Editing a minibinder against an mRNA interferase

The target is an mRNA interferase from a Deltaproteobacteria bacterium: MVIRRGQIWWVDFADRGGSEPGYRHPALVLQRDEVNASRIATVVVCVLTSNRALARAPGNTLLPRRATRLARDCVANASQLATVNKDDLDQLIATLPRDLLAKVSRGVGWFLQLES

The starting design is a 93-residue minibinder: HLSAREKLKAEYRAELEERQEKQIKEAGFESENQKRQAAQTKKNFLNNFSQLNLKTEEEMEKAVELLLRNFQAYLEAIKENPDGDDWGEEAKQ

Computed backbone of the complex, before any changes:
């Protein structure tokens, strides 16, 4: 399996407090590809929330469903970065368009004070 | 054995958490999904504070205040959605 920055995956979070077996949550890969291609066992992702109201919170980006191929619009939650095992990435959904990935990246960078 | 800067940062982290808990209590969430999302958001903000490269007490103070304002915006968004962060049938496989 080839993991690349900008990909959206269904991620299995069941072992990390998920309430039901087989429950999956969509997340966007933000880890750079040089690290994704290495032997490191983990990948950093940005969780996508179905709570659309969070688009108004600073640093967050609304993602239209046509760009993610998910059934509903969602929000890239800049406050919710997660480090997961590569094996927890269950199913590739889509690759986010470059302009939206850049917007998410700027929002996350601002949230974490990486731009200053 | 923590440096003086690390000890000071830990004190500001504790202040952030205490004030976040007060904000959650004042928000008065009734839905279990909202409570879960608020708790996860609180944890996310604490982790983000821990990862910031804060060199001075002034930077730590400013970071706490900024994070508390941003956290309040999250709680307001969570309050608008009683279902929280549910992905429904798409999440099941």
């Amino acid at each position: 399996m080839v993991i690349r920055r900008g990909q959206i995956w269904w991620v299995d979070f069941a072992d990390r407090g998920g309430s039901e077996p087989g429950y999956r949550h969509p997340a966007l890969v933000l880890q750079r590809d040089e690290v994704n291609a290495s032997r490191i066992a983990t990948v950093v992702v940005c969780v996508l929330t179905s709570n659309r109201a969070l688009a108004r919170a600073p640093g967050n980006t609304l993602l239209p469903r046509r760009a993610t191929r998910l059934a509903r619009d969602c929000v890239a939650n800049a406050s919710q970065l997660a480090t997961v095992n590569k094996d927890d990435l269950d199913q590739l959904i889509a690759t986010l368009p470059r302009d939206l990935l850049a917007k998410v990246s700027r929002g996350v960078g601002w949230f974490l004070q990486l731009e200053s | 054995h923590l440096s003086a800067r690390e000890k000071l940062k830990a004190e500001y982290r504790a202040e952030l958490e205490e004030r976040q808990e007060k904000q959650i209590k004042e928000a008065g969430f009734e839905s279990e999904n909202q409570k879960r999302q608020a708790a996860q958001t609180k944890k996310n903000f604490l982790n983000n504070f821990s990862q910031l490269n804060l060199k001075t007490e002034e930077e730590m103070e400013k970071a706490v205040e900024l994070l508390l304002r941003n956290f309040q915006a999250y709680l307001e968004a969570i309050k608008e959605n009683p279902d929280g962060d549910d992905w429904g049938e798409e999440a099941k496989q």

All structures here are computer models of binder and target together, and the binding outcomes are predictions drawn from them, not measurements.

The first variant combines F45H and W87L, and predicted binding is much weaker. In the starting design, the binder's Phe45 rests against target Ser79 and Phe111, while its Trp87 fills a pocket that includes target His25, Pro26, Leu48, Leu70 and Cys74. The variant has no reliable bound arrangement to inspect, so the loss of either aromatic side chain could be responsible. The starting design remains the incumbent, the best so far.

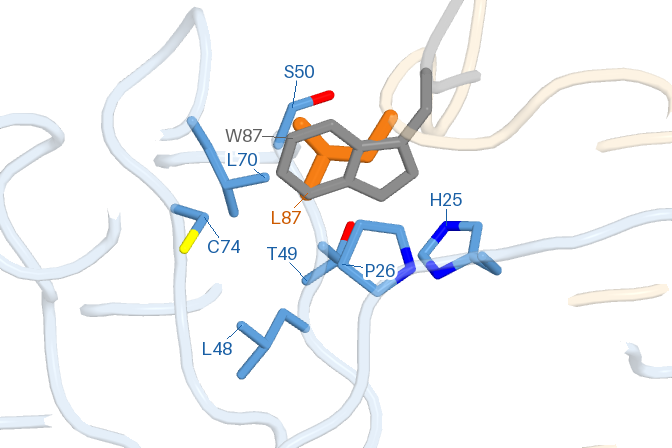
W87L near target His25, Pro26, Leu48 and Leu70, with the old side chain in gray, the new one in orange and target residues in blue. Each close-up shows one of several predicted models, with close polar atoms joined by dashes; the text follows the consensus of the predictions, so the two can differ.

G88E is expected to reduce affinity. The binder's Gly88 only grazes target Arg72, and glutamate finds no lasting partner. Next door, binder Trp87 loses contact with target Tyr23 and some packing on Leu48, so the loop may need glycine's flexibility to seat itself. The edit is dropped.

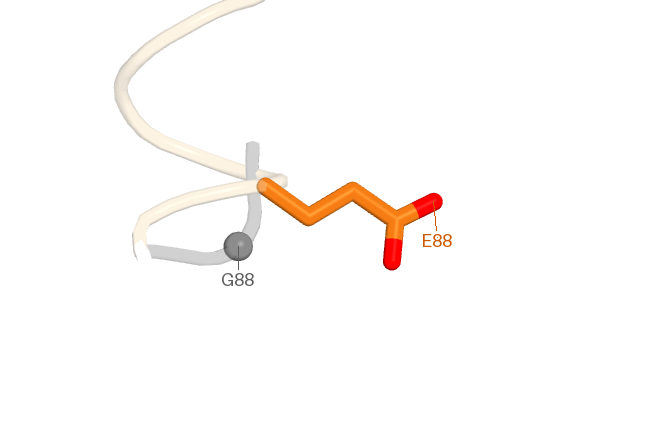
G88E, with no target residue close enough to be drawn.

With E80D and K92R, predicted binding is weaker. The shorter Asp80 keeps the binder's salt bridge to target Arg56 but no longer reaches Ala53. Arg92 adds a salt bridge to target Glu20 and leans on Tyr23, while binder Trp87 loses its backbone hydrogen bond to that tyrosine. The gains apparently fail to cover the losses, and neither edit is kept.

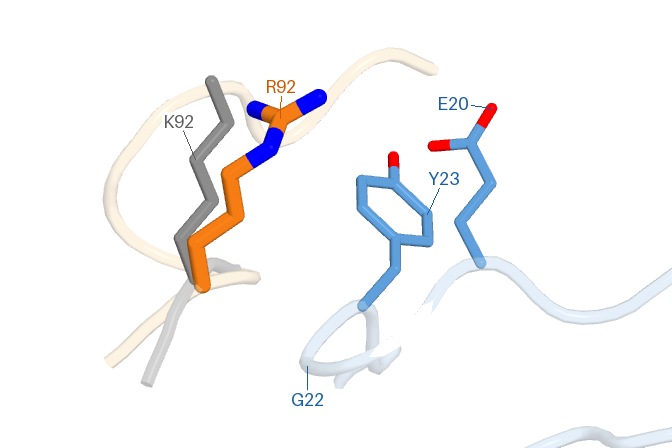
K92R with target Glu20, Gly22 and Tyr23.

Pairing Q37L with N48E is predicted to impair binding severely. In the incumbent, Gln37 hydrogen bonds to target Asn51, and Asn48 bonds to the backbone of target Ser79 while touching Phe111. Leucine's side chain cannot hydrogen bond, and glutamate would put a charge beside a nonpolar ring. Either could hurt, but the modeled complex is too uncertain to tell, and both are discarded.

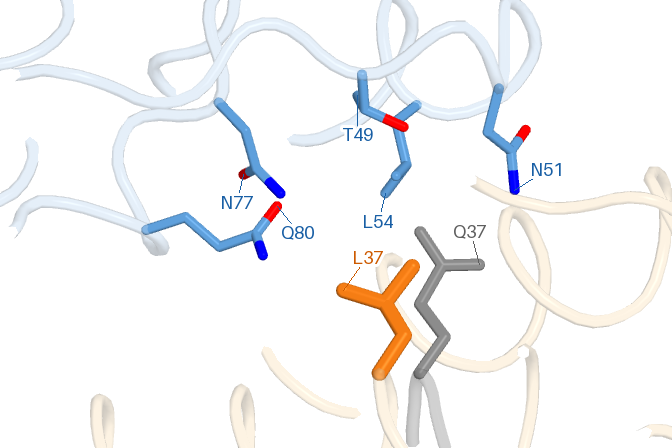
Q37L with target Thr49, Asn51, Leu54, Asn77 and Gln80.

F45V and A91G together are expected to reduce affinity sharply. The binder's Val45 falls short of target Ser79 and Phe111, which phenylalanine covered. Gly91 retains the backbone hydrogen bond to target Arg24 but gives up alanine's contact with Tyr23. Both edits remove packing, so the cost cannot be pinned on one, and the incumbent stands.

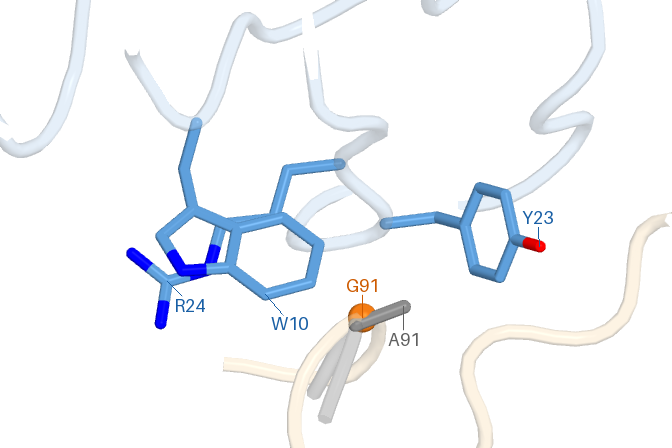
A91G with target Trp10, Tyr23 and Arg24.

Next come Q37E and N70I, for which predicted binding is stronger. Glu37, on the binder's second helix, preserves the hydrogen bond to target Asn51. On the third helix, Asn70 touched only target Pro58, whereas Ile70 also reaches Trp110 and Phe111. A nonpolar side chain suits those rings and is the likelier source of the gain, although the edits are not tested apart. Both go into the new incumbent.

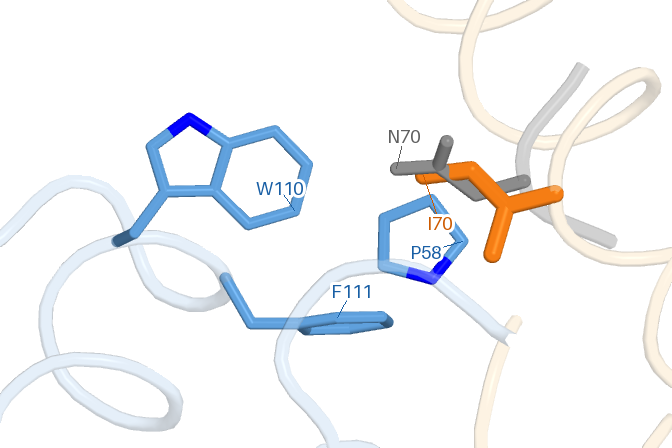
N70I with target Pro58, Trp110 and Phe111.

The combination of R36M and F45H is predicted to weaken binding. Neither arginine nor methionine at binder position 36 makes lasting contact with the target. His45 hydrogen bonds to target Ser79 but loses phenylalanine's packing on that residue and Phe111. This suggests that a polar bond is a poor trade for nonpolar coverage here, and neither edit goes forward.

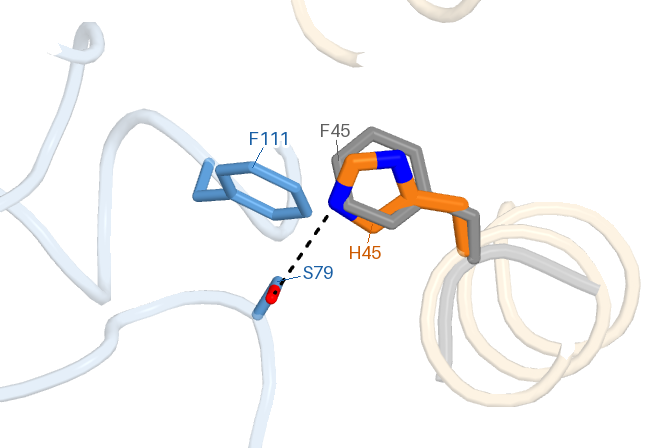
F45H with target Ser79 and Phe111.

L66R is expected to enhance affinity. The binder's Leu66 had no stable contact with the target, but the longer arginine hydrogen bonds to the backbone of target Trp110 and Phe111 and lies against Gln113. Those residues sit at the end of a target helix, where exposed carbonyl oxygens typically welcome a positive hydrogen bond donor. That probably outweighs a few contacts lost elsewhere, and Arg66 joins the incumbent.

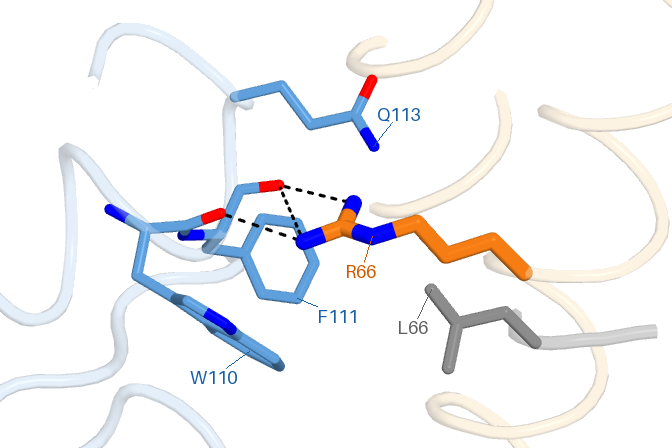
L66R with target Trp110, Phe111 and Gln113.

For R66A, D85N and E90V together, predicted binding is far weaker. Ala66 gives up the backbone bonds just gained. The binder's Asp85 hydrogen bonded to target His25, Thr49 and the backbone of Ser50, but Asn85 only brushes Arg72. Val90 still touches target Trp10, yet loses glutamate's salt bridge to Arg72 and its bond to the Ala71 backbone. With polar links broken at every edited site, the blame cannot be divided, and all are dropped.

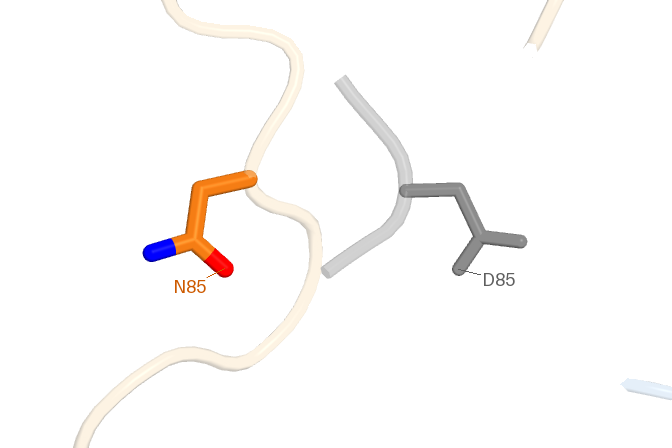
D85N, with the old binder laid onto the new pose and no target residue close enough to be drawn.

On its own, D85T is predicted to impair binding greatly. Threonine makes only glancing contact with target Arg16 and Ser50, and the bonds to His25, Thr49 and the Ser50 backbone disappear. Binder Glu37 also lets go of target Asn51. Since asparagine did not hold these bonds either, the site appears to need aspartate's charged carboxylate rather than just a small polar group. Asp85 stays.

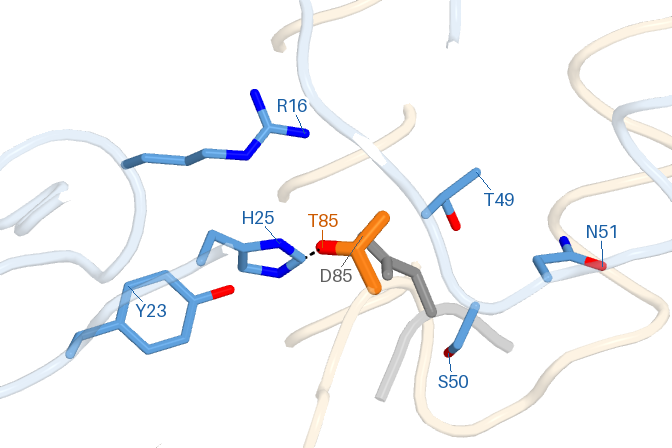
D85T with target Arg16, Tyr23, His25, Thr49, Ser50 and Asn51.

Predicted binding is also much weaker with W87Y. Tyrosine still touches much of the pocket, including target Trp10, His25 and Pro26, but loses Leu48, Arg72 and Cys74, along with the hydrogen bond to the Leu48 backbone. Tryptophan's larger double ring and its NH group seem to fit this site in a way that tyrosine cannot copy. The incumbent keeps Trp87.

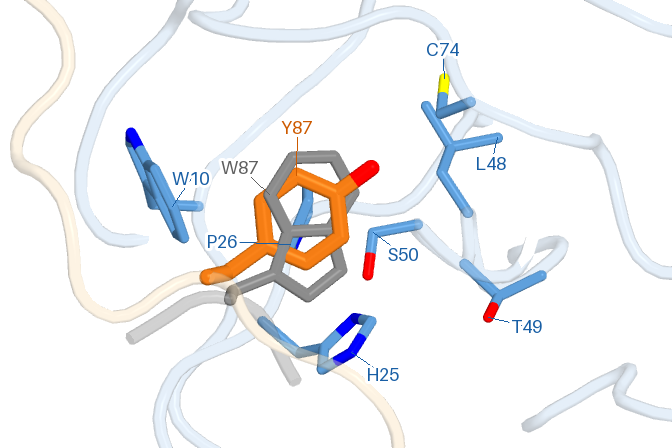
W87Y with target Trp10, His25, Pro26, Leu48, Thr49, Ser50 and Cys74.

A variant carrying N48A, L67F and A77L is predicted to improve binding. Ala48 gives up the bond to the backbone of target Ser79 but stays against Phe111, and Phe67 packs on that same ring, which leucine scarcely reached. Leu77 extends alanine's contact with target Ala53 and Leu54 to Arg56 and Ala57. Binder Leu52 also settles onto target Leu112. Broader nonpolar packing plausibly explains the gain, though no single edit can claim it, and all three enter the incumbent.

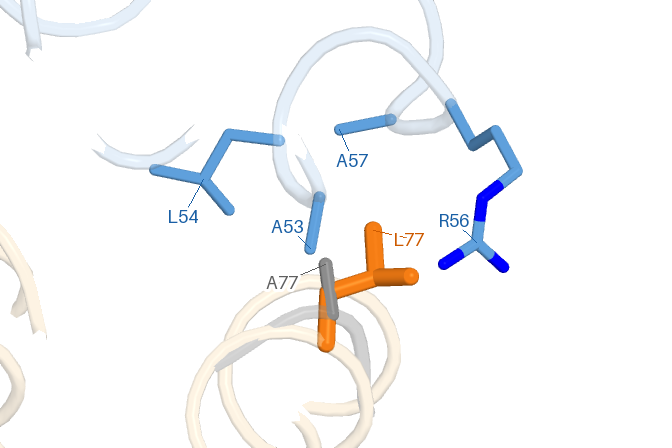
A77L with target Ala53, Leu54, Arg56 and Ala57.

Introducing N81D, E89K and E90I is expected to reduce affinity. Asp81 loses the hydrogen bond that the binder's asparagine made to target Asn51, and position 89 stays off the interface with either charge. Ile90 lies against target Arg72 without a salt bridge and loses contact with Trp10 and Ala71. The missing polar links are a reasonable explanation, and the incumbent is unchanged.

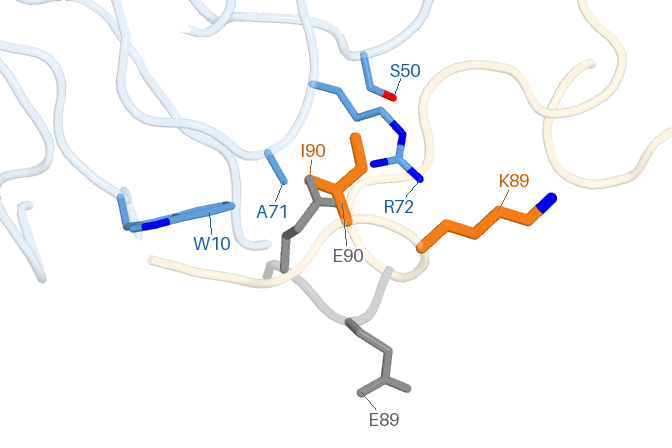
E90I and E89K with target Trp10, Ser50, Ala71 and Arg72.

L52I, E80I and N81M together are predicted to weaken binding. Ile52 meets target Leu112 just as leucine did. Ile80 trades the salt bridge to target Arg56 for contact with Ala53, and Met81 lies against Asn51 and Ala53 without asparagine's hydrogen bond. Extra nonpolar contact does not seem to replace polar pairing at this end of the binder's third helix, and the edits are set aside.

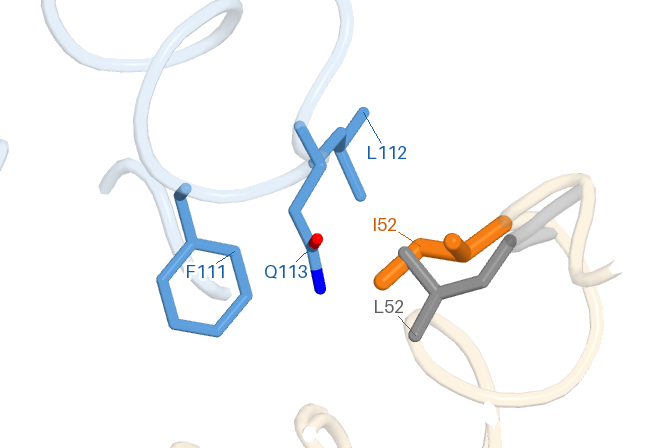
L52I with target Phe111, Leu112 and Gln113.

With E37L alone, predicted binding is weaker. Leucine still rests on target Asn51 but cannot hydrogen bond to it. Both glutamine and glutamate make that bond, which suggests that binder position 37 needs a polar tip as well as reach. Glu37 is retained.

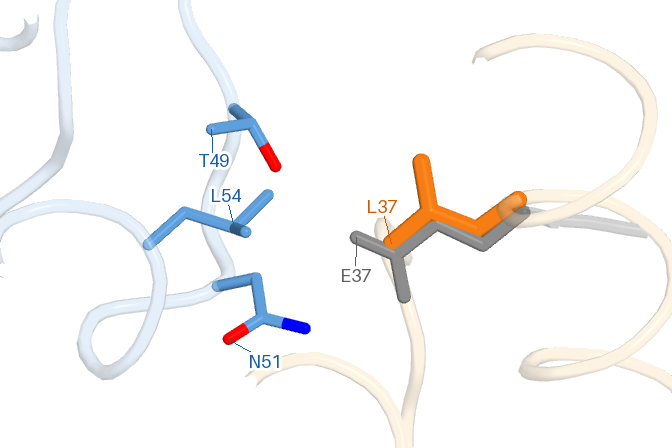
E37L with target Thr49, Asn51 and Leu54.

Combining Q40L, Y74R and A91M is expected to reduce affinity substantially. The binder's Tyr74 packed on target Leu54, Ala57 and Ser79 and hydrogen bonded to Asn60 and Asn77. Arg74 keeps only Ala57 and adds a bond to the Pro58 backbone. Leu40 loosens the contact with target Tyr23, and Met91 still touches Trp10 and Arg24 but loses alanine's backbone bond to the latter. Tyrosine's loss looks the most costly, though it is not tested alone, and none of these edits is kept.

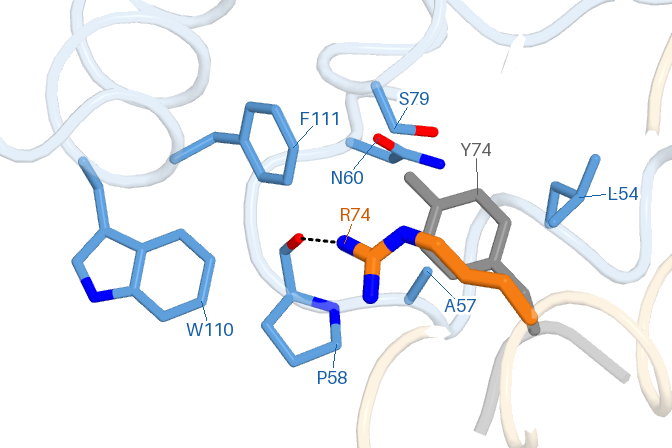
Y74R with target Leu54, Ala57, Pro58, Asn60, Ser79, Trp110 and Phe111.

The best design overall carries Q37E, N48A, L66R, L67F, N70I and A77L. Its interface is modeled with confidence, and its predicted binding is much stronger than that of the starting design.

Its sequence is: HLSAREKLKAEYRAELEERQEKQIKEAGFESENQKREAAQTKKNFLNAFSQLNLKTEEEMEKAVERFLRIFQAYLELIKENPDGDDWGEEAKQ

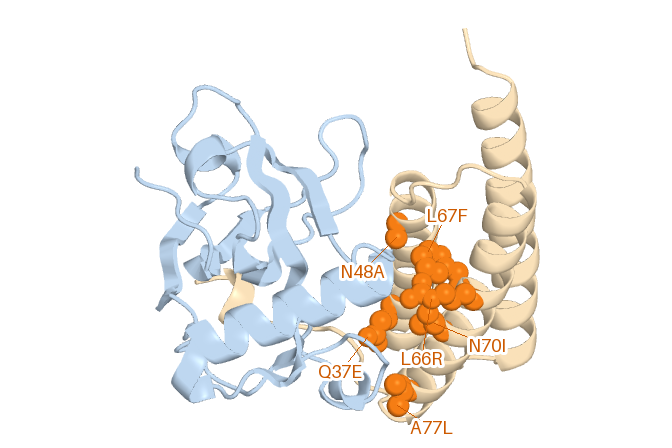
The whole final complex, with the target in pale blue, the binder in pale orange and the side chains that differ from the start as orange spheres.

For this target, the predictions favor a firm anchor in the binder's C-terminal loop. That means tryptophan at 87 for the pocket around target Pro26, Leu48 and Cys74, and aspartate at 85 to bond with His25, Thr49 and Ser50. Even fairly conservative replacements at either position are predicted to weaken binding greatly. Glycine is preferred at binder position 88, and Glu90, which pairs with target Arg72, is probably worth keeping.

Along the binder's helices, the predictions favor nonpolar cover for the target's Trp110 and Phe111, supplied by Phe45, Ala48, Phe67 and Ile70, with Arg66 reaching the backbone nearby. Binder Tyr74 combines packing with hydrogen bonds to target Asn60 and Asn77, and Leu77 covers the stretch from target Ala53 to Ala57. Several of these preferences come from grouped edits and are less certain individually.

The models also favor polar partners for target Asn51, at binder positions 37 and 81, and an acidic residue at 80 for target Arg56. They argue against swapping these for nonpolar side chains, shrinking the aromatic anchors, or giving up the carboxylate at 85.